The binder covered a patch on a pithovirus RING-type E3 ubiquitin transferase, made of a short helix and the cysteine-rich loops on either side of it. Much of this surface was hydrophobic, with charged side chains around the rim.

Target sequence: MGKPKMDNPKEDVHFVCVKVGNRLRIRITSLTYSQEANCQFPRAIRKEGRRYTAPASDVTMSSGSNGKFFYRVRKANIKIIEETIKVSKIFEAGNQECVVCMEANYDVVIAPCGHYCMCSVCALTIQRTTGICPICRGGIETLVPRDKIQM

Starting minibinder, 68 residues: MSIDDEFDALLETMENSSPEDLAEKYMDLIRFFLKQRKAGKMSKKQIKRFRKKAKKYRKRIQKYLKKQ

Predicted starting complex, target first:
């Protein structure tokens, strides 16, 4: 168990976008902050499940007209945390054809094994049933659109 | 045993399978197909037949998942 960094103002503050009813709201996930207070983020960068950071120095508590507290965040310094999905190599099936349905082109890569052999529909079916790659039997940790893979 | 005979044997195991086991046996069918195709052992007619028969079981698996 590591020592908390609560007395170090240089720490980044972490946020997540959650859906509350029909609205996307930003919640702080760092433990030294109110996790119920709203955070003012530009609407254009809100996406359910997306995570963000900002320097603690850019996060300020303010009072709203209704007496409730909210956080202002310097918008220029909000950084979106994009998970880079790494595979060591992509192993393409070679004929553009999904190996499961043989009706659609493959468009997702299996991480971590790197096999590129299924369309999204079939890949989701396999993930929810066996959870293993049809080529190598490796576990499916995630399914990634080909254009989102960083080697 | 011919490729068609082995394919038919795999289909028979799937037809007799419980819904819980069907997906794993379907993956065995897919692996068999990929092995034979990679080896250059399948005609266009055999590929069409495989695709048609496999589609039946894929749809059955998808229907089972909707009931979960």
């Amino acid at each position: 168990m590591g020592k908390p960094k609560m007395d170090n103002p240089k720490e980044d503050v972490h946020f997540v976008c959650v859906k509350v009813g029909n609205r996307l709201r930003i919640r702080i996930t760092s433990l030294t902050y109110s996790q119920e207070a709203n955070c003012q983020f530009p609407r254009a960068i809100r996406k359910e499940g997306r995570r963000y950071t900002a320097p603690a120095s850019d996060v300020t508590m303010s009072s709203g007209s209704n007496g409730k507290f909210f956080y202002r965040v310097r918008k220029a310094n909000i950084k979106i945390i994009e998970e880079t999905i790494k595979v060591s190599k992509i192993f393409e099936a070679g004929n553009q054809e999904c190996v499961v349905c043989m009706e659609a082109n493959y468009d997702v890569v299996i991480a971590p094994c790197g096999h590129y052999c299924m369309c999204s529909v079939c890949a989701l079916t396999i993930q929810r049933t066996t959870g293993i790659c049809p080529i190598c039997r490796g576990g499916i940790e995630t399914l990634v659109p080909r254009d989102k893979i960083q080697m | 045993m011919s490729i068609d005979d082995e394919f038919d044997a795999l289909l028979e195991t799937m037809e007799n399978s419980s819904p819980e086991d069907l997906a794993e046996k379907y993956m065995d069918l897919i692996r068999f197909f990929l092995k034979q195709r990679k080896a250059g052992k399948m005609s266009k007619k055999q590929i069409k037949r495989f695709r048609k028969k496999a589609k039946k079981y894929r749809k059955r698996i998808q229907k089972y998942l909707k009931k979960q």

The structures and all effects on binding came from computation, not experiment. The binder met the target through its second and third helices. Each design was made from the best design so far and compared with it.

The first design combined Y26D, I30Y and R31F in helix 2. Tyr26 had lain against the target's Val100 and hydrogen-bonded to its backbone, Ile30 had grazed Val99, Val100 and Pro134, and Arg31 had rested on Arg137. The set was predicted to be neutral and was not kept. The binder adopted a different pose: Asp26 had no steady partner, Tyr30 met the target's Val121 and Cys122, and Phe31 met Val100, Thr125 and Ile126. The new aromatic contacts may have offset what was lost.

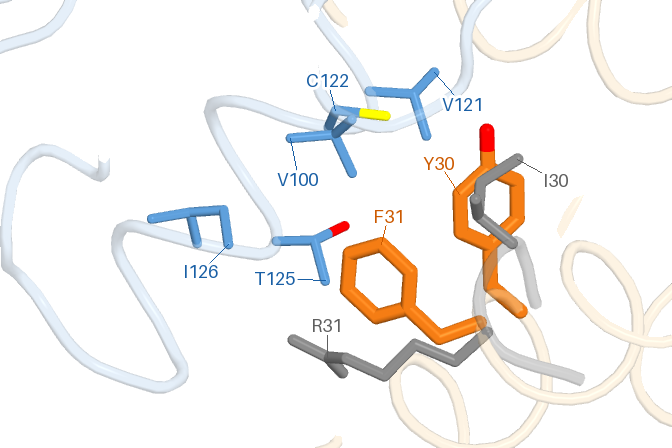
R31F and I30Y near the target's Val100, Val121, Cys122, Thr125 and Ile126, with the old binder laid onto the new pose (old side chains gray, new ones orange, target residues blue). These views use one predicted model apiece and draw its polar contacts as dashes; the text follows the consensus of the predictions, so the two can differ.

K63R replaced a helix 3 lysine that had no lasting contact with the target. Predicted affinity stayed about level. The arginine found no partner either, so the starting design remained the reference.

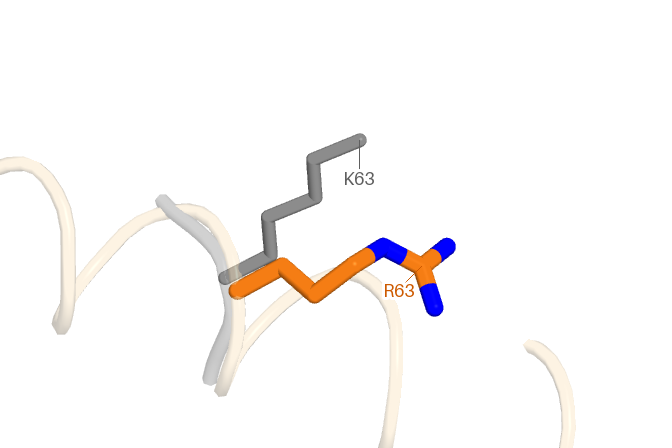
K63R, with no target residue close enough to draw.

R31A removed the positive charge that sat against the target's equally positive Arg137. This design performed much like its parent in silico and was set aside. Ala31 only brushed Arg137, while the binder's Gln62 came to rest on Thr125. Any relief from repulsion was perhaps cancelled by lost packing.

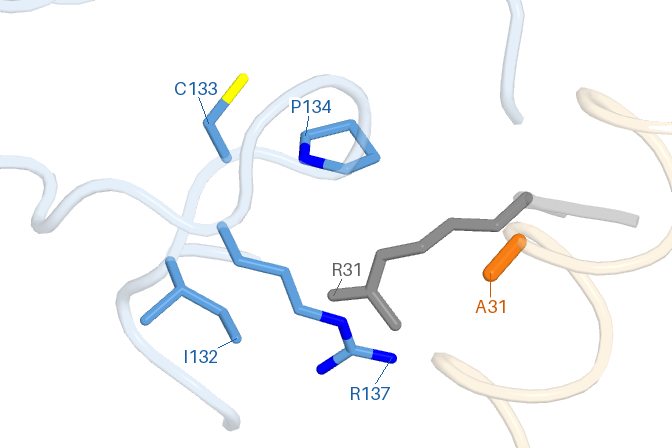
R31A beside the target's Ile132, Cys133, Pro134 and Arg137.

M27R and R31P changed the methionine lying on the target's Ile126 and Pro134, along with the arginine facing Arg137. The pair was predicted to be deleterious, and no reliable pose emerged. A charge on a hydrophobic patch or a proline within a helix could each have been responsible.

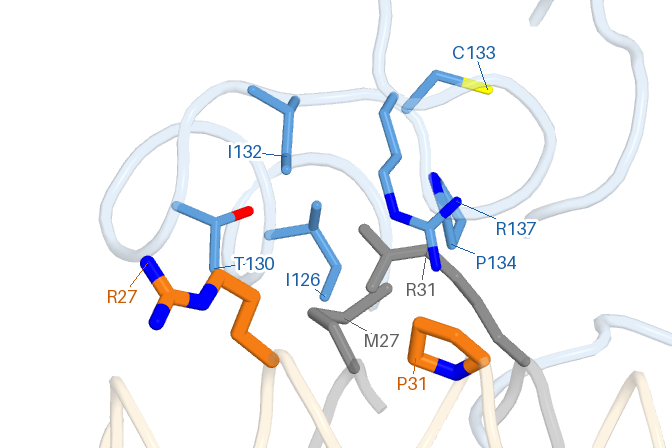
M27R and R31P near the target's Ile126, Thr130, Pro134 and Arg137.

L34I swapped a helix 2 leucine, which touched the target's Val99, for its isomer. Predicted affinity increased greatly, making this the best design so far. Ile34 kept Val99 and also reached Pro134 and Ile135. The binder's Arg31 gained a hydrogen bond to the Ile135 backbone, although Arg51 lost its salt bridge to Glu97. Isoleucine branches closer to the backbone, and that shape probably fitted better between the two target loops.

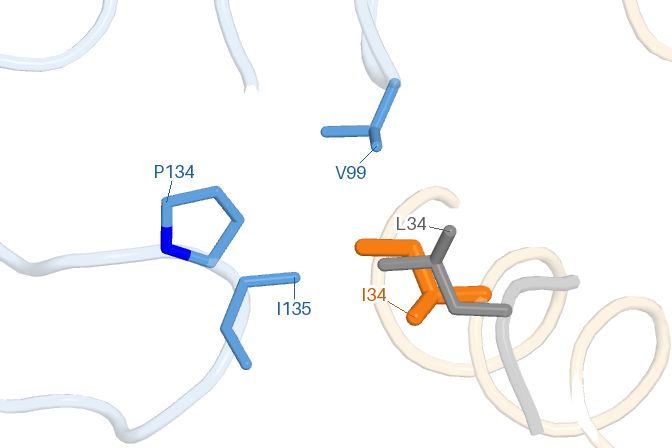
L34I with the target's Val99, Pro134 and Ile135.

I30R and L65M came next. Ile30 now sat on the target's Val100, while Leu65 lay against Thr125, Arg128 and Thr129, with a backbone hydrogen bond to Arg128. The design underperformed badly in silico and could not be placed with confidence. Arginine against a valine seemed the harsher change, but the two were not tested separately.

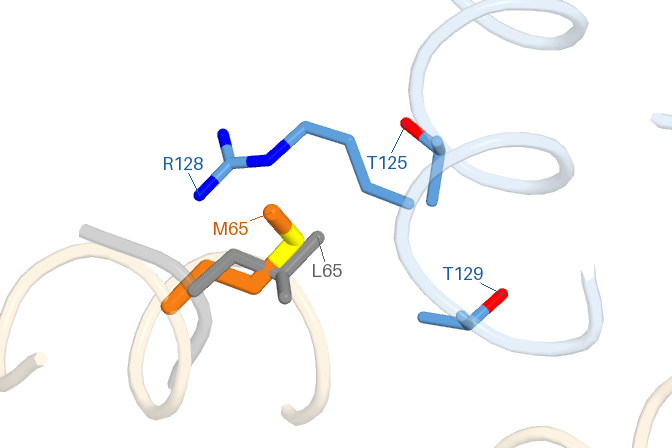
L65M near the target's Thr125, Arg128 and Thr129, with the variant laid onto the earlier pose.

R51V and L65Y altered both ends of helix 3's contact surface, where Arg51 leaned on the target's Met102 and Leu65 on Thr125, Arg128 and Thr129. They were expected to reduce affinity sharply, and the pose became uncertain. Valine may have been too short to reach Met102, or tyrosine a poor fit in the leucine's place.

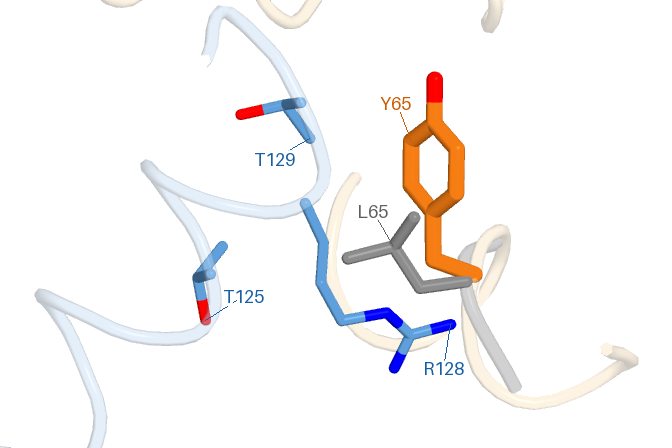
L65Y near the target's Thr125, Arg128 and Thr129, with the variant overlaid on the earlier pose.

R37K and K38F changed neighbors in helix 2. Arg37 had formed a salt bridge with the target's Glu97, and Lys38 had no steady contact. Together they were predicted to be beneficial, and both were carried forward. Lys37 preserved the salt bridge, and Phe38 lightly touched Ala93, Val99 and Ile135. A little more hydrophobic cover may have helped, though neither mutation was isolated.

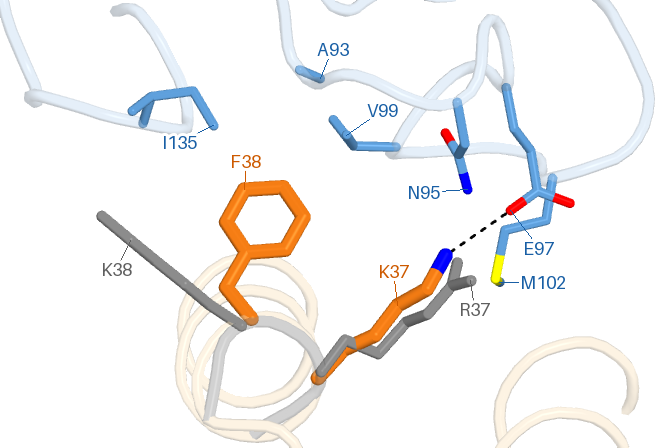
R37K and K38F near the target's Ala93, Glu97, Val99 and Ile135.

A9L enlarged a helix 1 residue that did not engage the target. Predicted affinity decreased steeply. Leu9 made no steady contact either, and the binder's Arg51 even regained its salt bridge to Glu97, so the contacts did not explain the result. The larger side chain might have disturbed the binder's own packing.

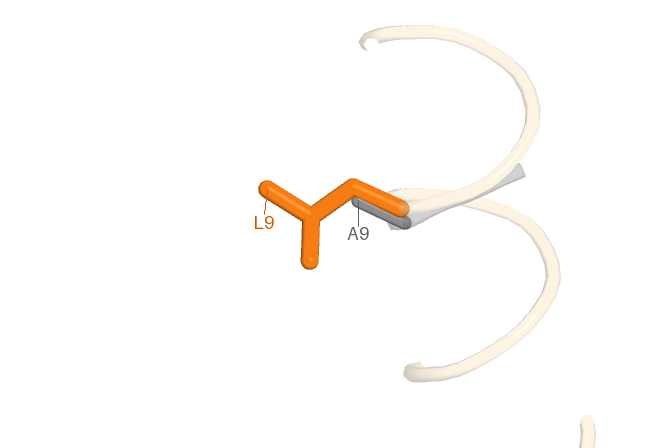
A9L, with no target residue within drawing range.

S17A changed a loop serine that lay off the interface. It was predicted to be neutral and was not adopted. The alanine likewise stayed clear of the target.

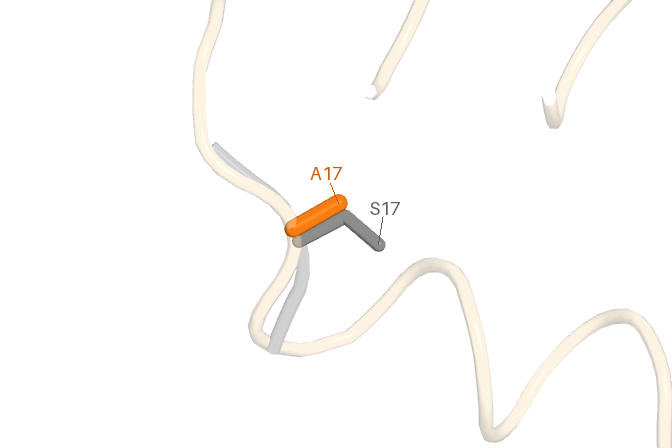
S17A, with no target residue near enough to show.

K66A trimmed a lysine near the end of helix 3 that had no regular target partner. Expected affinity hardly moved, and the lysine stayed. Ala66 formed no steady contact, suggesting that this charge contributed little.

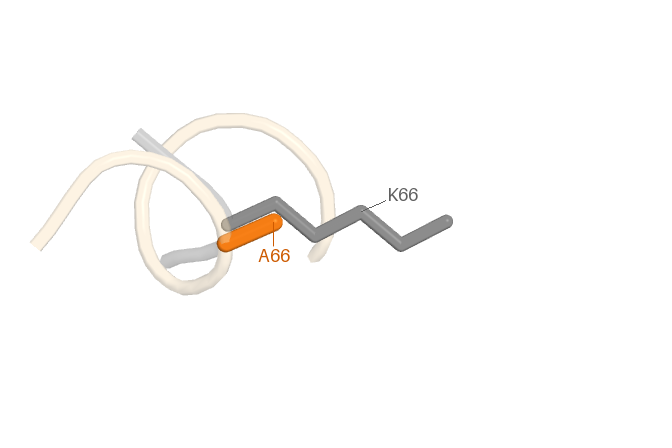
K66A, with no target residue close enough to appear.

R31P, R51K and Q62E were tried together. By now Arg31 hydrogen-bonded to the backbone of the target's Pro134 and Ile135, Arg51 lay on Met102, and Gln62 hydrogen-bonded to Thr125. The trio was predicted to be strongly deleterious, with no dependable pose. Alanine had been tolerated at position 31 in the starting design, so proline's strain on the helix was a plausible cause, though the other mutations could have contributed.

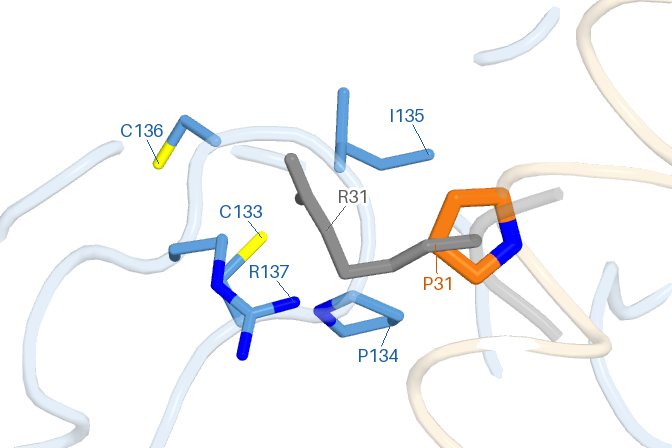
R31P beside the target's Pro134, Ile135 and Arg137.

In the design with E24L, F38L and R58N, Glu24 had only skimmed the target's Thr130, and Phe38 had skimmed Ala93, Val99 and Ile135. Arg58 had rested on Cys101 and formed a salt bridge with Glu103. A large decrease in affinity was predicted, and the binder found no convincing placement. The short, uncharged asparagine was a likely suspect, since it replaced the most engaged of these residues.

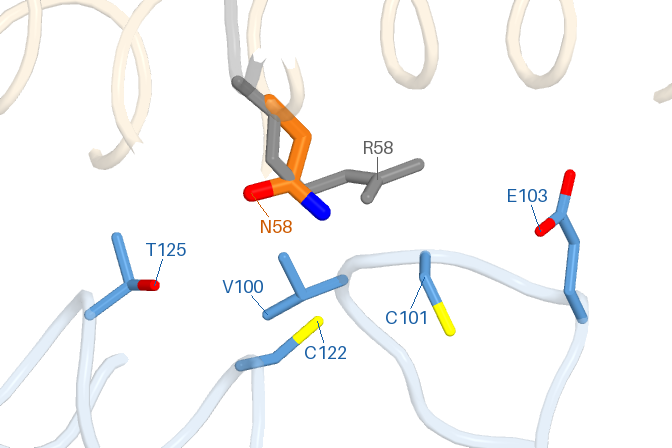
R58N near the target's Val100, Cys101, Glu103 and Thr125.

A23Q and F33Y enlarged two helix 2 residues, which touched the target's Thr129 and Met102 respectively. This design fell far below the best design so far in silico and lacked a trustworthy pose. Glutamine may have crowded a close approach to Thr129, or the added hydroxyl may have been unwelcome in nonpolar surroundings.

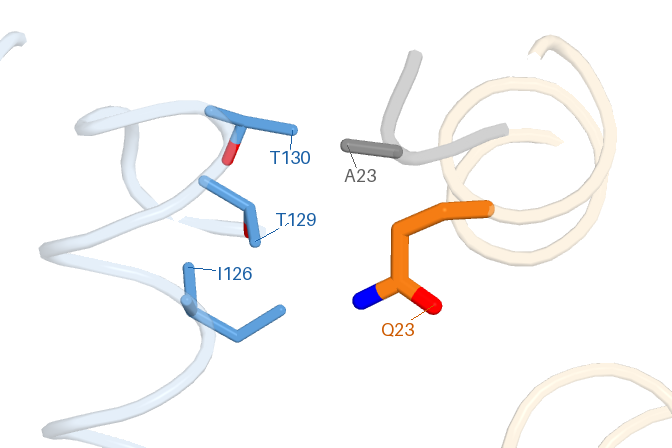
A23Q beside the target's Ile126, Thr129 and Thr130.

Y26V, R51L and L65D replaced the tyrosine on the target's Val100, the arginine on Met102 and the leucine on Thr125, Arg128 and Thr129. The combination was expected to reduce affinity greatly. No well-defined pose remained, possibly because shortening side chains across the interface removed too much packing at once.

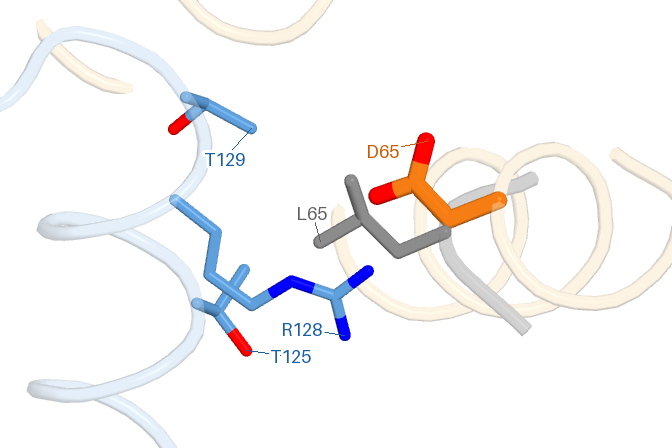
L65D near the target's Thr125, Arg128 and Thr129, with the variant superposed on the earlier pose.

S17A returned alongside M42A and F50Y. Ser17 and Met42 were loop residues without steady target contacts, while Phe50 in helix 3 lay on the target's Met102. The design outperformed its parent in silico, and all three mutations were kept. Neither alanine engaged the target, but Tyr50 touched both Val100 and Met102 and hydrogen-bonded to the Val100 backbone.

Nearby binder residues rearranged too. Tyr26 moved from Val100 to Ile126, Lys37 gained contact with Met102 as Phe33 lost it, Arg51 hydrogen-bonded to the Met102 backbone, and Lys55 lost its salt bridge to Glu103. The new hydroxyl was an attractive explanation, especially as S17A alone had been neutral, but a role for M42A could not be excluded.

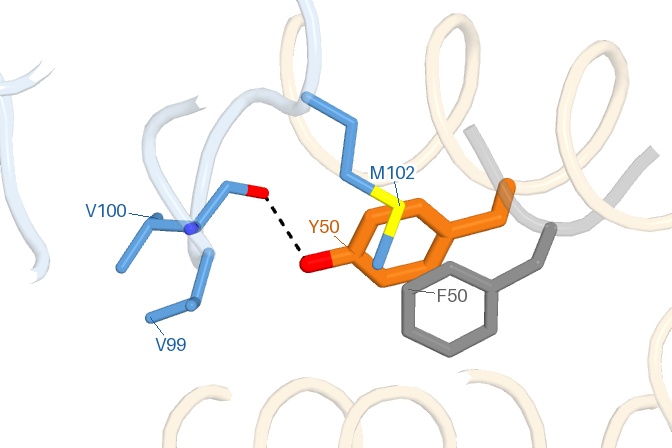
F50Y with the target's Val99, Val100 and Met102.

Y50W put a larger ring in place of the tyrosine that covered the target's Val100 and Met102 and bonded to the Val100 backbone. Predicted affinity decreased dramatically. Trp50 made no steady target contact, and the binder's Tyr26, Phe33 and Lys55 returned to their earlier partners. Met27 also lost Ile132, and Arg31 no longer lay against Pro134. Tryptophan was probably too bulky for a site that had accepted phenylalanine and tyrosine.

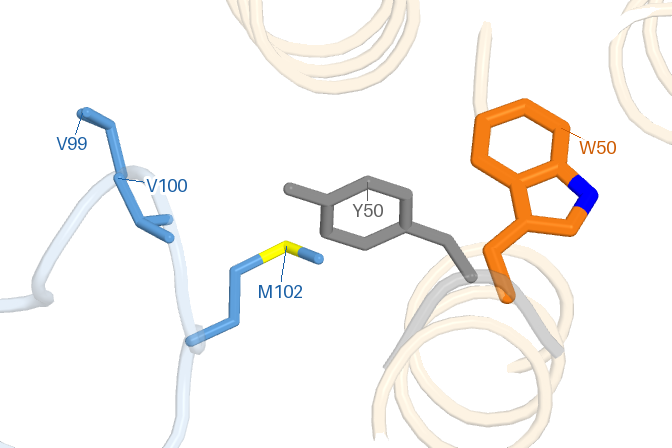
Y50W near the target's Val99, Val100 and Met102.

The best design overall carried S17A, L34I, R37K, K38F, M42A and F50Y. It far outperformed the starting design in silico, and its interface was predicted with confidence.

Final sequence: MSIDDEFDALLETMENASPEDLAEKYMDLIRFFIKQKFAGKASKKQIKRYRKKAKKYRKRIQKYLKKQ

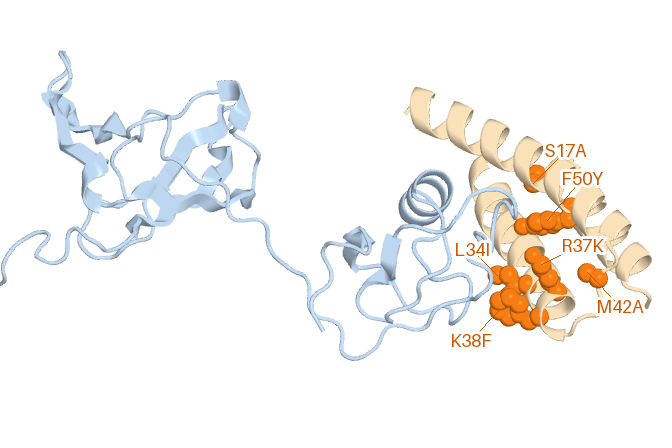
The whole final complex, with the target pale blue, the binder pale orange and side chains that differ from the start as orange spheres.

For this target, the predictions favored a hydrophobic center with well-fitted side chains. The clearest preference was for isoleucine over leucine at binder position 34, spanning the target's Val99, Pro134 and Ile135. At position 50, tyrosine offered a ring for Val100 and Met102 plus a hydroxyl suited to bonding with the backbone. The binder's Tyr26, Met27, Ile30 and Ile47 extended this cover over Ile126, Pro134, Val100 and Met102, while small Ala23 and nonpolar Leu65 met the region around Thr129.

At the rim, the favored design placed the binder's Lys37 and Arg51 against the target's Glu97, Arg31 on the backbone of Pro134 and Ile135, Arg58 on Val121 and Thr125, and Gln62 within hydrogen-bonding reach of Thr125.

The predictions argued most directly against tryptophan at position 50 and leucine at position 9. They also cautioned against proline in helix 2, arginine at 27 or 30, and replacing Ala23, Phe33, Arg51, Arg58 or Leu65, although that evidence came only from combined mutations.